# A nanobody against a STAS/SEC14 domain-containing protein

The target is a STAS/SEC14 domain-containing protein from Sphingomonadaceae, possibly just one domain of it.

Target sequence: MISVSYEEESGIVCTIASGLASVEEFEAYMPRAVELMQRSRARHGRSLHLVDAADNPVQARDTFDHITEVSSPAMEDEDRCAVIVHSTLARMQINRMGDSFVRRFFADREEARTWLLDEAQAEVGQ

Starting nanobody: EVQLQESGGGLVQAGGSLRLSCAASGSISDYNILGWYRQAPGKQREVVAVIFSGGITAYVDSVKGRFTISRDNAKNTVYLQMNSLKPEDTAVYYCNVWKKGRRGEDEWGKGTLVTVSS

Predicted complex (target, then binder):
Amino acid sequence: MISVSYEEESGIVCTIASGLASVEEFEAYMPRAVELMQRSRARHGRSLHLVDAADNPVQARDTFDHITEVSSPAMEDEDRCAVIVHSTLARMQINRMGDSFVRRFFADREEARTWLLDEAQAEVGQ
Amino acid sequence: EVQLQESGGGLVQAGGSLRLSCAASGSISDYNILGWYRQAPGKQREVVAVIFSGGITAYVDSVKGRFTISRDNAKNTVYLQMNSLKPEDTAVYYCNVWKKGRRGEDEWGKGTLVTVSS
Repeated sequence: MISVSYEEESGIVCTIASGLASVEEFEAYMPRAVELMQRSRARHGRSLHLVDAADNPVQARDTFDHITEVSSPAMEDEDRCAVIVHSTLARMQINRMGDSFVRRFFADREEARTWLLDEAQAEVGQ
Repeated sequence: EVQLQESGGGLVQAGGSLRLSCAASGSISDYNILGWYRQAPGKQREVVAVIFSGGITAYVDSVKGRFTISRDNAKNTVYLQMNSLKPEDTAVYYCNVWKKGRRGEDEWGKGTLVTVSS
């Protein structure tokens, strides 16, 4: 299961990922995720994305490859992504996506959120 | 920076079809994401469908199987084919293009009204 929401007060995009995802589930998720990332960018100059993957197992290879292919066009160098993850193997898989934006891993949601809010204040590159 | 103009909206009976077009004033081939959004009366604007630069399309669940997004780079046009229309599809439909760089600048059209009567 994968879902997305937007925290209006902070402008943070919140994704919850649990269990194995299908290509179909990810495709249904992406239009809304893109919309909310653009809203976050309009507010902060970069998207702030909190991904709660605490219950997210290692995904099947084909599913992970598809997620990577669809996600790459939607990301911007100035974006910031905080990933909550407890499994070392899941962390290693996510880290293989090979993105140019800053992604950081946390065990604790409050620490992840604090980091994103601090990054919202950082100067956007020129 | 492109300008976008939607067309093809109108009044249609439930179960009917419409094809929306979004004509761009310049090349759309360099944009990373092209999309259709809609805003129903009293609601926030929401995404309907997107097409990525690699050709992958994605739809929200409420329209999947009924709507098809496509693009024609030679005509600098994005389309939304809407079939099996329902009263809940009534909204102003907007197209959007987004390109990486320069803080992810995007461009919006002015919208076209689709009304689906029961």

The starting design lies against two helical stretches of the target and a neighboring loop. The binder's framework residues Y37 and V47 meet target E35, CDR2 covers target P31 and V70, and CDR1 touches target V34 and A74. In CDR3, binder W98 rests against target Q38, R41, A74 and E76, while binder K100, G101 and G104 hydrogen-bond to the target between S72 and E76.

All structures here are computed, so every effect on binding is a prediction, not a measurement. Numbering runs sequentially along each chain, with no antibody scheme. Each mutant is made from, and compared with, the working design, meaning the best so far.

## CDR2 and CDR1 against the helices

Q: What happens with Y to F at position 59, in CDR2?

A: Predicted affinity falls sharply, and the mutant has no reliable pose. Binder Y59 only grazes target E27, A28 and P31, and phenylalanine merely lacks its hydroxyl. Such faint contacts do not explain the drop.

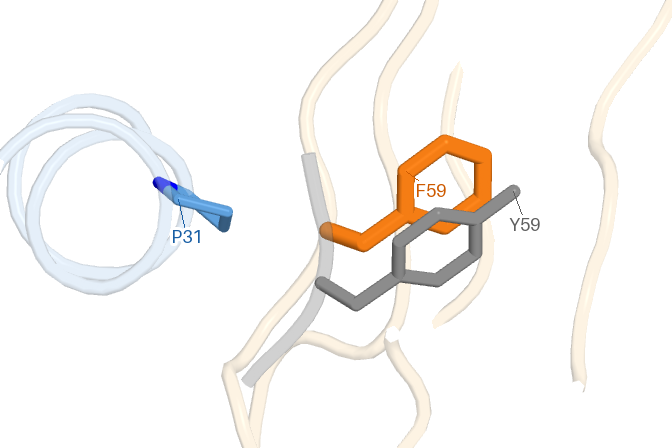
Y to F at position 59 near target P31, with the old side chain gray, the new one orange and target residues blue. The close-ups each come from a single predicted structure, whose polar contacts are dashed; the discussion ignores those that don't recur across predictions.

Q: What about V to P at position 50, also in CDR2?

A: The modelled interaction gets much weaker, with no dependable placement. Binder V50 sits against target P31. Proline is also nonpolar, but it restricts the backbone and removes an amide hydrogen, which may distort the strand supporting this contact.

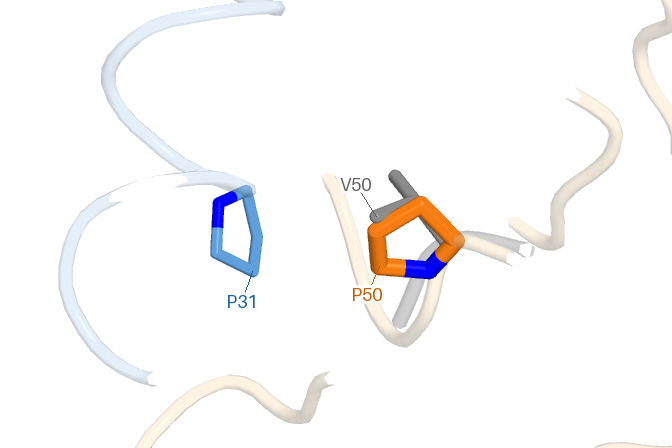
V to P at position 50, with target P31.

Q: How does I to D at position 33, in CDR1, fare?

A: By the model, this mutant is far less likely to bind, and its pose is uncertain. Binder I33 nestles against target V34 and A74. Neither side chain can pair with a charge, so burying aspartate there is probably costly.

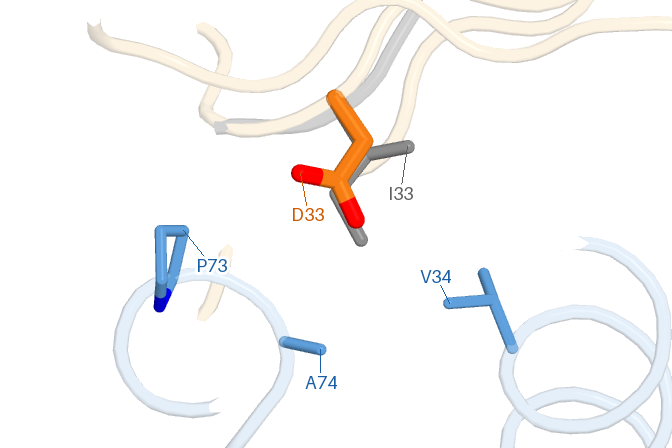
I to D at position 33, laid onto the earlier pose, with target V34, P73 and A74.

## CDR3 and the nearby CDR2 patch

Q: What follows from N to F at position 96, at the base of CDR3?

A: Predicted affinity drops steeply, and no convincing complex forms. Binder N96 barely reaches target Q38. A large ring may crowd this spot or disturb the neighboring binder W98.

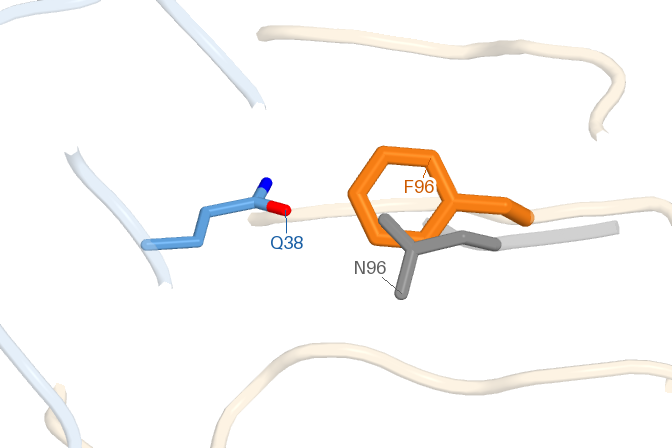
N to F at position 96, with target Q38.

Q: What does G to D at position 101, in CDR3, do?

A: The modelled interaction becomes far weaker, without a trustworthy pose. The backbone of binder G101 hydrogen-bonds to target E76. Aspartate would put a negative charge near that glutamate, and may also resist a bend that glycine allows.

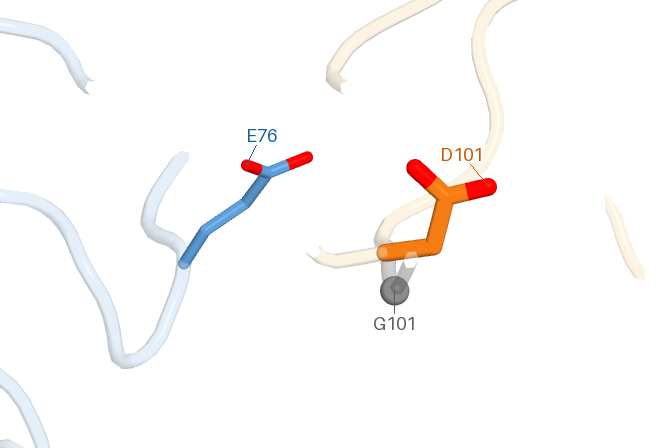
G to D at position 101, with target E76.

Q: And N to Y at position 96?

A: This mutant is much less likely to bind, by the model, and cannot be placed reliably. Tyrosine offers a hydroxyl that could pair with target Q38, yet it fares like phenylalanine. Their shared bulk is the likelier problem.

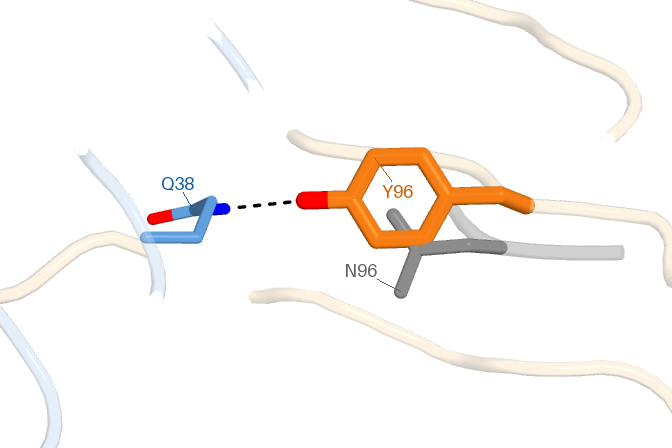
N to Y at position 96, with target Q38.

Q: What comes of F to T at position 52 together with I to L at position 56, both in CDR2?

A: Predicted affinity falls a long way, leaving the pose unresolved. Binder F52 covers target M30, V34, V70 and P73, while binder I56 meets E69 and V70. Threonine offers less nonpolar surface and leucine branches differently, but this pair cannot separate their effects.

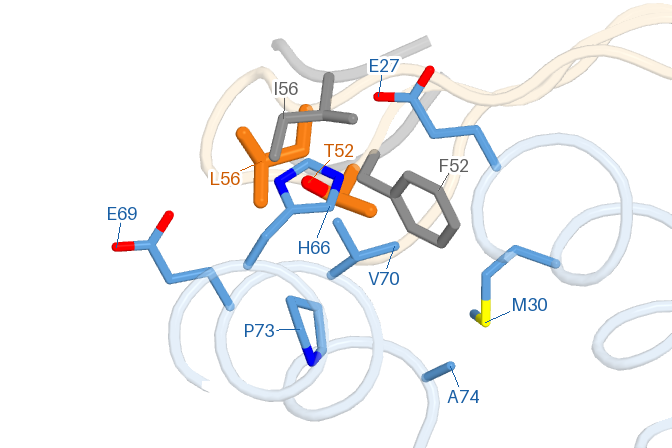
F to T at position 52 and I to L at position 56, with target residues including M30, V70 and P73.

Q: What is the effect of R to Y at position 102, in CDR3?

A: The modelled interaction gets weaker. Both side chains only brush target E76, though tyrosine lacks arginine's complementary charge. Binder R103 gains a hydrogen bond to the backbone of target G45, but binder K100 loses its bond to target S72, and binder V47 its packing against target E35. Those indirect losses may account for the decline.

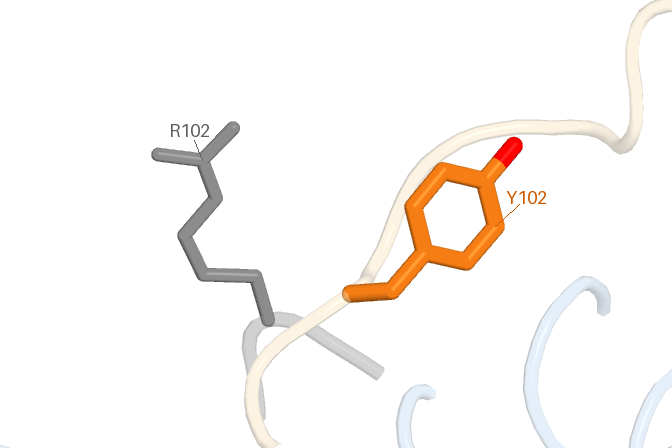
R to Y at position 102, with the old binder laid onto the new pose and no target residue close enough to draw.

## Position 56 and the surrounding loops

Q: What happens with I to F at position 56?

A: Predicted affinity rises, and this mutant becomes the working design. Isoleucine touches target E69 and V70, whereas phenylalanine keeps V70 and trades E69 for E27 and H66. The broad ring seems to bridge the two stretches of the target better.

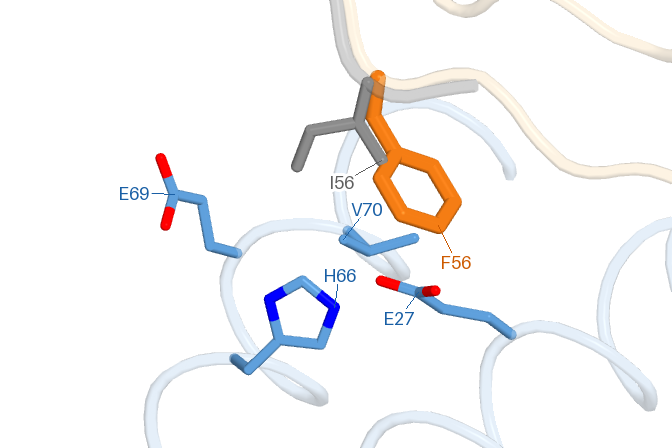
I to F at position 56, with target E27, H66, E69 and V70.

Q: What about F to L at position 56?

A: The modelled interaction gets much weaker, and no reliable pose remains. Leucine is hydrophobic but lacks the flat ring that meets target E27, H66 and V70. Since isoleucine does support a pose, shape probably matters as well as size.

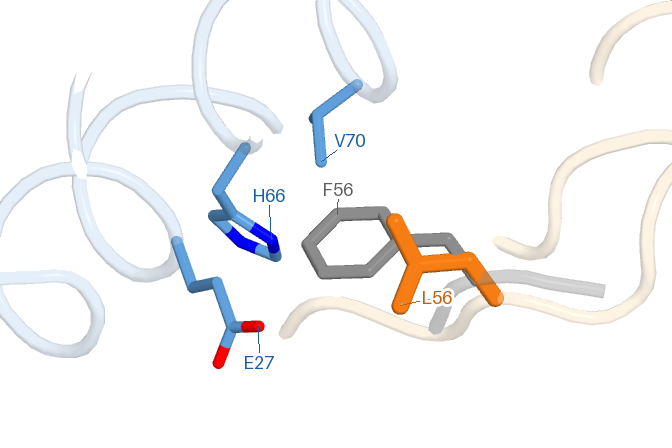
F to L at position 56, with target E27, H66 and V70.

Q: How does R to P at position 102 fare?

A: By the model, the mutant is less likely to bind. In the working design, binder R102 hydrogen-bonds to the backbone of target G125 and Q126 and leans on Q126. Proline only skims target E78, and binder W98 loses contact with target Q38. A stiffened CDR3 may be responsible.

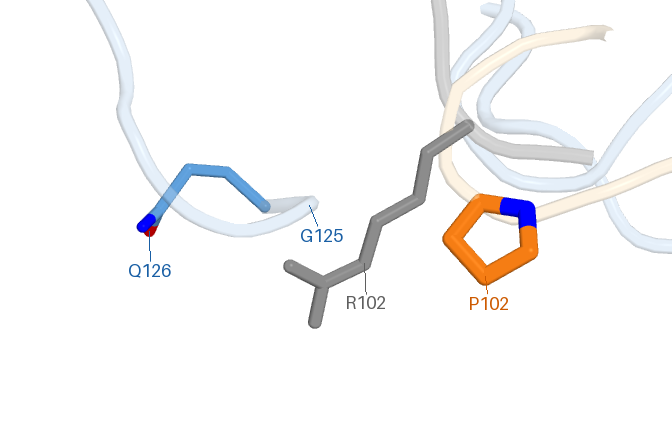
R to P at position 102, with target G125 and Q126.

Q: What follows from I to A at position 33 with K to E at position 100, in CDR3?

A: Predicted affinity plunges, and the pose is uncertain. Alanine offers less surface to target V34 and A74. Binder K100 hydrogen-bonds to the backbone of target S72 and M75 and lies against P73 and E76. Glutamate cannot donate those bonds and could repel E76. Either substitution might be to blame.

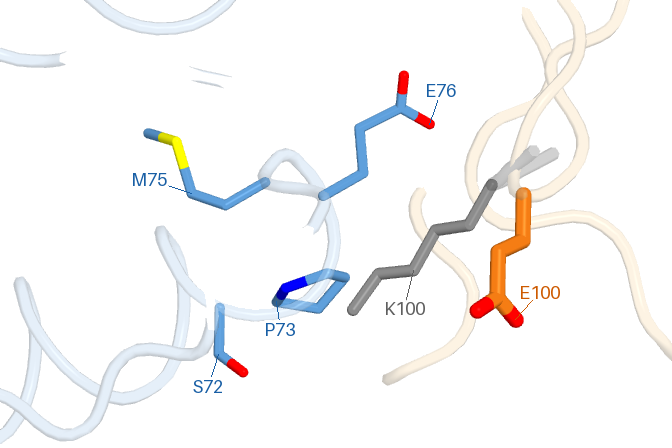
K to E at position 100, laid onto the earlier pose, with target S72, P73, M75 and E76.

Q: What of N to I at position 32, in CDR1, with A to P at position 58, in CDR2?

A: The modelled interaction becomes far weaker, with no credible placement. Binder N32 grazes target P73, and binder A58 sits against target P31. Isoleucine removes a polar group and proline could strain the CDR2 backbone, but neither effect is isolated.

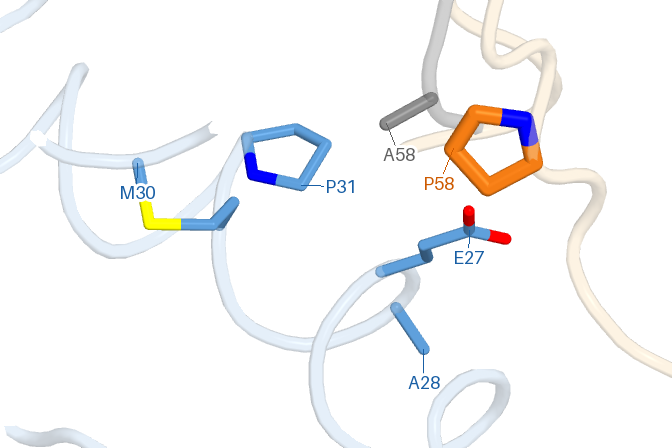
A to P at position 58, with target E27, A28, M30 and P31.

## The edges of CDR2 and CDR3

Q: What comes of Y to V at position 59 with R to Q at position 102?

A: This mutant is more likely to bind, by the model, and both substitutions enter the working design. Binder V59 only brushes target A28 and P31, and binder Q102 has no lasting contact, giving up arginine's bonds to target G125 and Q126. Binder R103 gains a salt bridge with target E76, while binder Y37 loses contact with target E35. The gain may be indirect, and neither substitution can claim it alone.

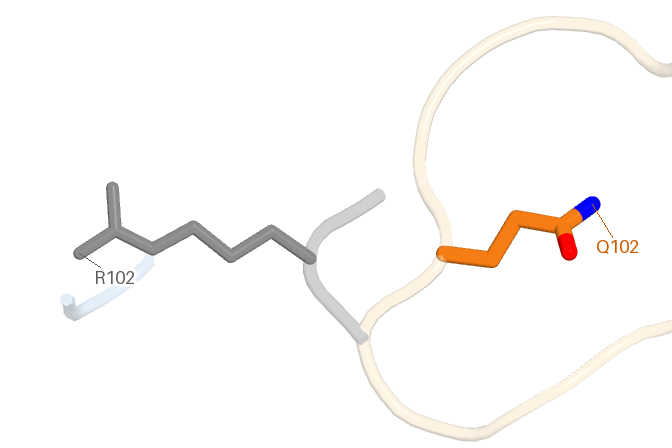
R to Q at position 102, with the old binder laid onto the new pose and no target residue close enough to draw.

Q: What happens with V to Y at position 59 and R to K at position 103, in CDR3?

A: Predicted affinity falls sharply. Tyrosine brushes target A28 and P31 just as valine does. Lysine keeps the positive charge but loses the salt bridge with target E76 and barely reaches V124. Arginine's longer reach and forked tip may matter, although the change at position 59 could also contribute.

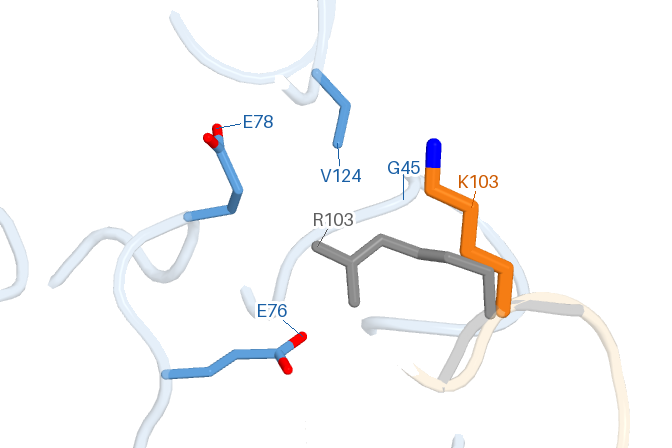
R to K at position 103, with target G45, E76, E78 and V124.

## Around target P73 and V70

Q: What is the effect of N to W at position 32 with K to T at position 100?

A: The modelled interaction gets much weaker, and no dependable pose emerges. Binder N32 now rests against target P73, where tryptophan may be too bulky. Threonine is probably too short for lysine's bonds to the backbone of target S72 and M75. The two effects cannot be separated.

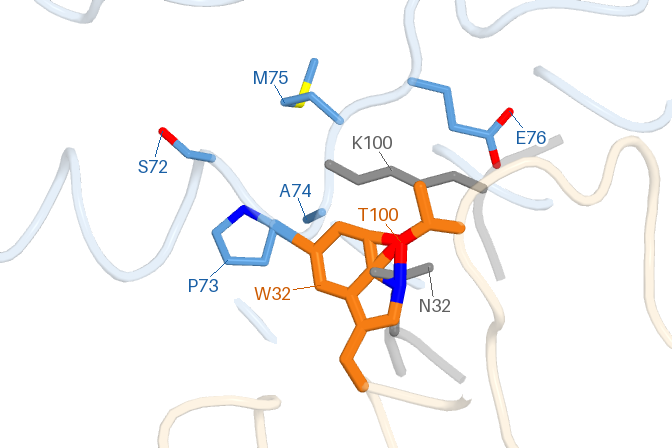
N to W at position 32 and K to T at position 100, with target S72 through E76.

Q: And F to R at position 56?

A: By the model, the mutant is far less likely to bind. Arginine keeps target E27 and H66 but loses V70, and the nanobody shifts. Binder R45 gains a salt bridge with target E35, and binder Y37 and F52 reach target P31 and E27, respectively. However, binder I33 leaves target A74 and binder V47 leaves target E35. A charged side chain seems a poor replacement for the ring on V70, even with a glutamate nearby.

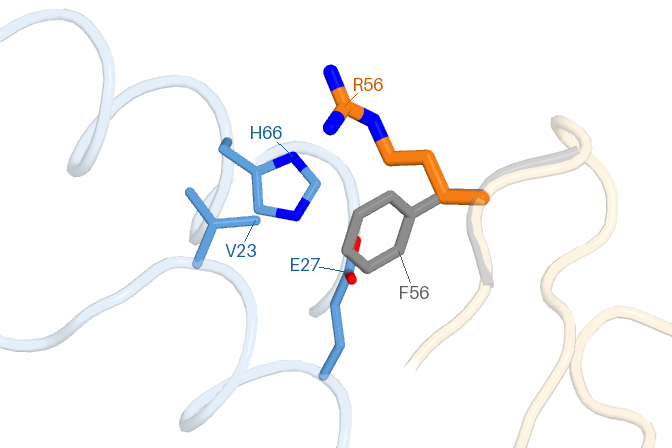
F to R at position 56, with the old binder laid onto the new pose, beside target V23, E27 and H66.

Q: What does F to L at position 52 do?

A: Predicted affinity rises, and the working design takes on the leucine. It touches target V70, where phenylalanine meets M30, V34 and P73. Binder Y37 regains target E35. Binder R103 settles against target G45 and swaps its salt bridge with target E76 for a backbone hydrogen bond, while binder K100 loses its bond to target M75. The smaller, still nonpolar side chain may let the interface seat better, though the contacts alone do not settle this.

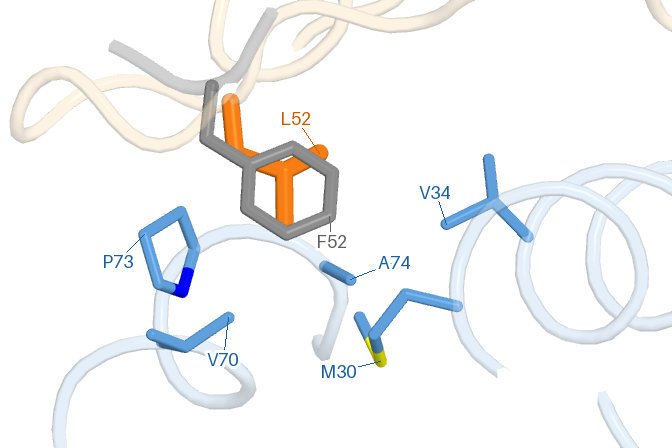
F to L at position 52, with target M30, V34, V70, P73 and A74.

## The whole interface

The best design overall carries F to L at position 52, I to F at position 56, Y to V at position 59 and R to Q at position 102. Its modelled interaction is far stronger than the starting design's, and its interface is predicted with confidence.

Final nanobody: EVQLQESGGGLVQAGGSLRLSCAASGSISDYNILGWYRQAPGKQREVVAVILSGGFTAVVDSVKGRFTISRDNAKNTVYLQMNSLKPEDTAVYYCNVWKKGQRGEDEWGKGTLVTVSS

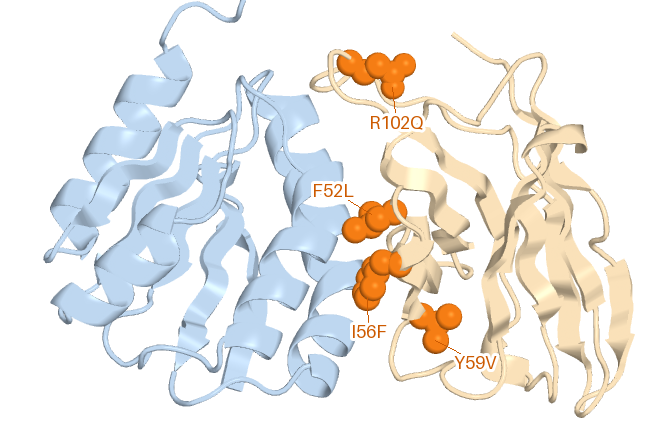
The final complex, with the target pale blue, the binder pale orange and side chains that differ from the start as orange spheres.

Q: What does this target want from a binder?

A: Over the target's helices, the predictions favor well-fitted nonpolar side chains: binder I33 on target V34 and A74, binder V50 and A58 on P31, binder L52 on V70, and the ring of binder F56 across E27, M30 and V70. Binder Y37, V47 and W98 also carry the interface, though none is varied here.

Around target S72 to E76, they favor keeping the long, positive side chains of binder K100 and R103, along with flexible G101. The evidence for K100 and R103 comes only from paired substitutions, as does that for V59 and Q102 at the margins.

The predictions disfavor aspartate at binder position 33 or 101, aromatic rings at 96, proline at 50, leucine or arginine at 56, tyrosine or proline at 102, and phenylalanine at 59.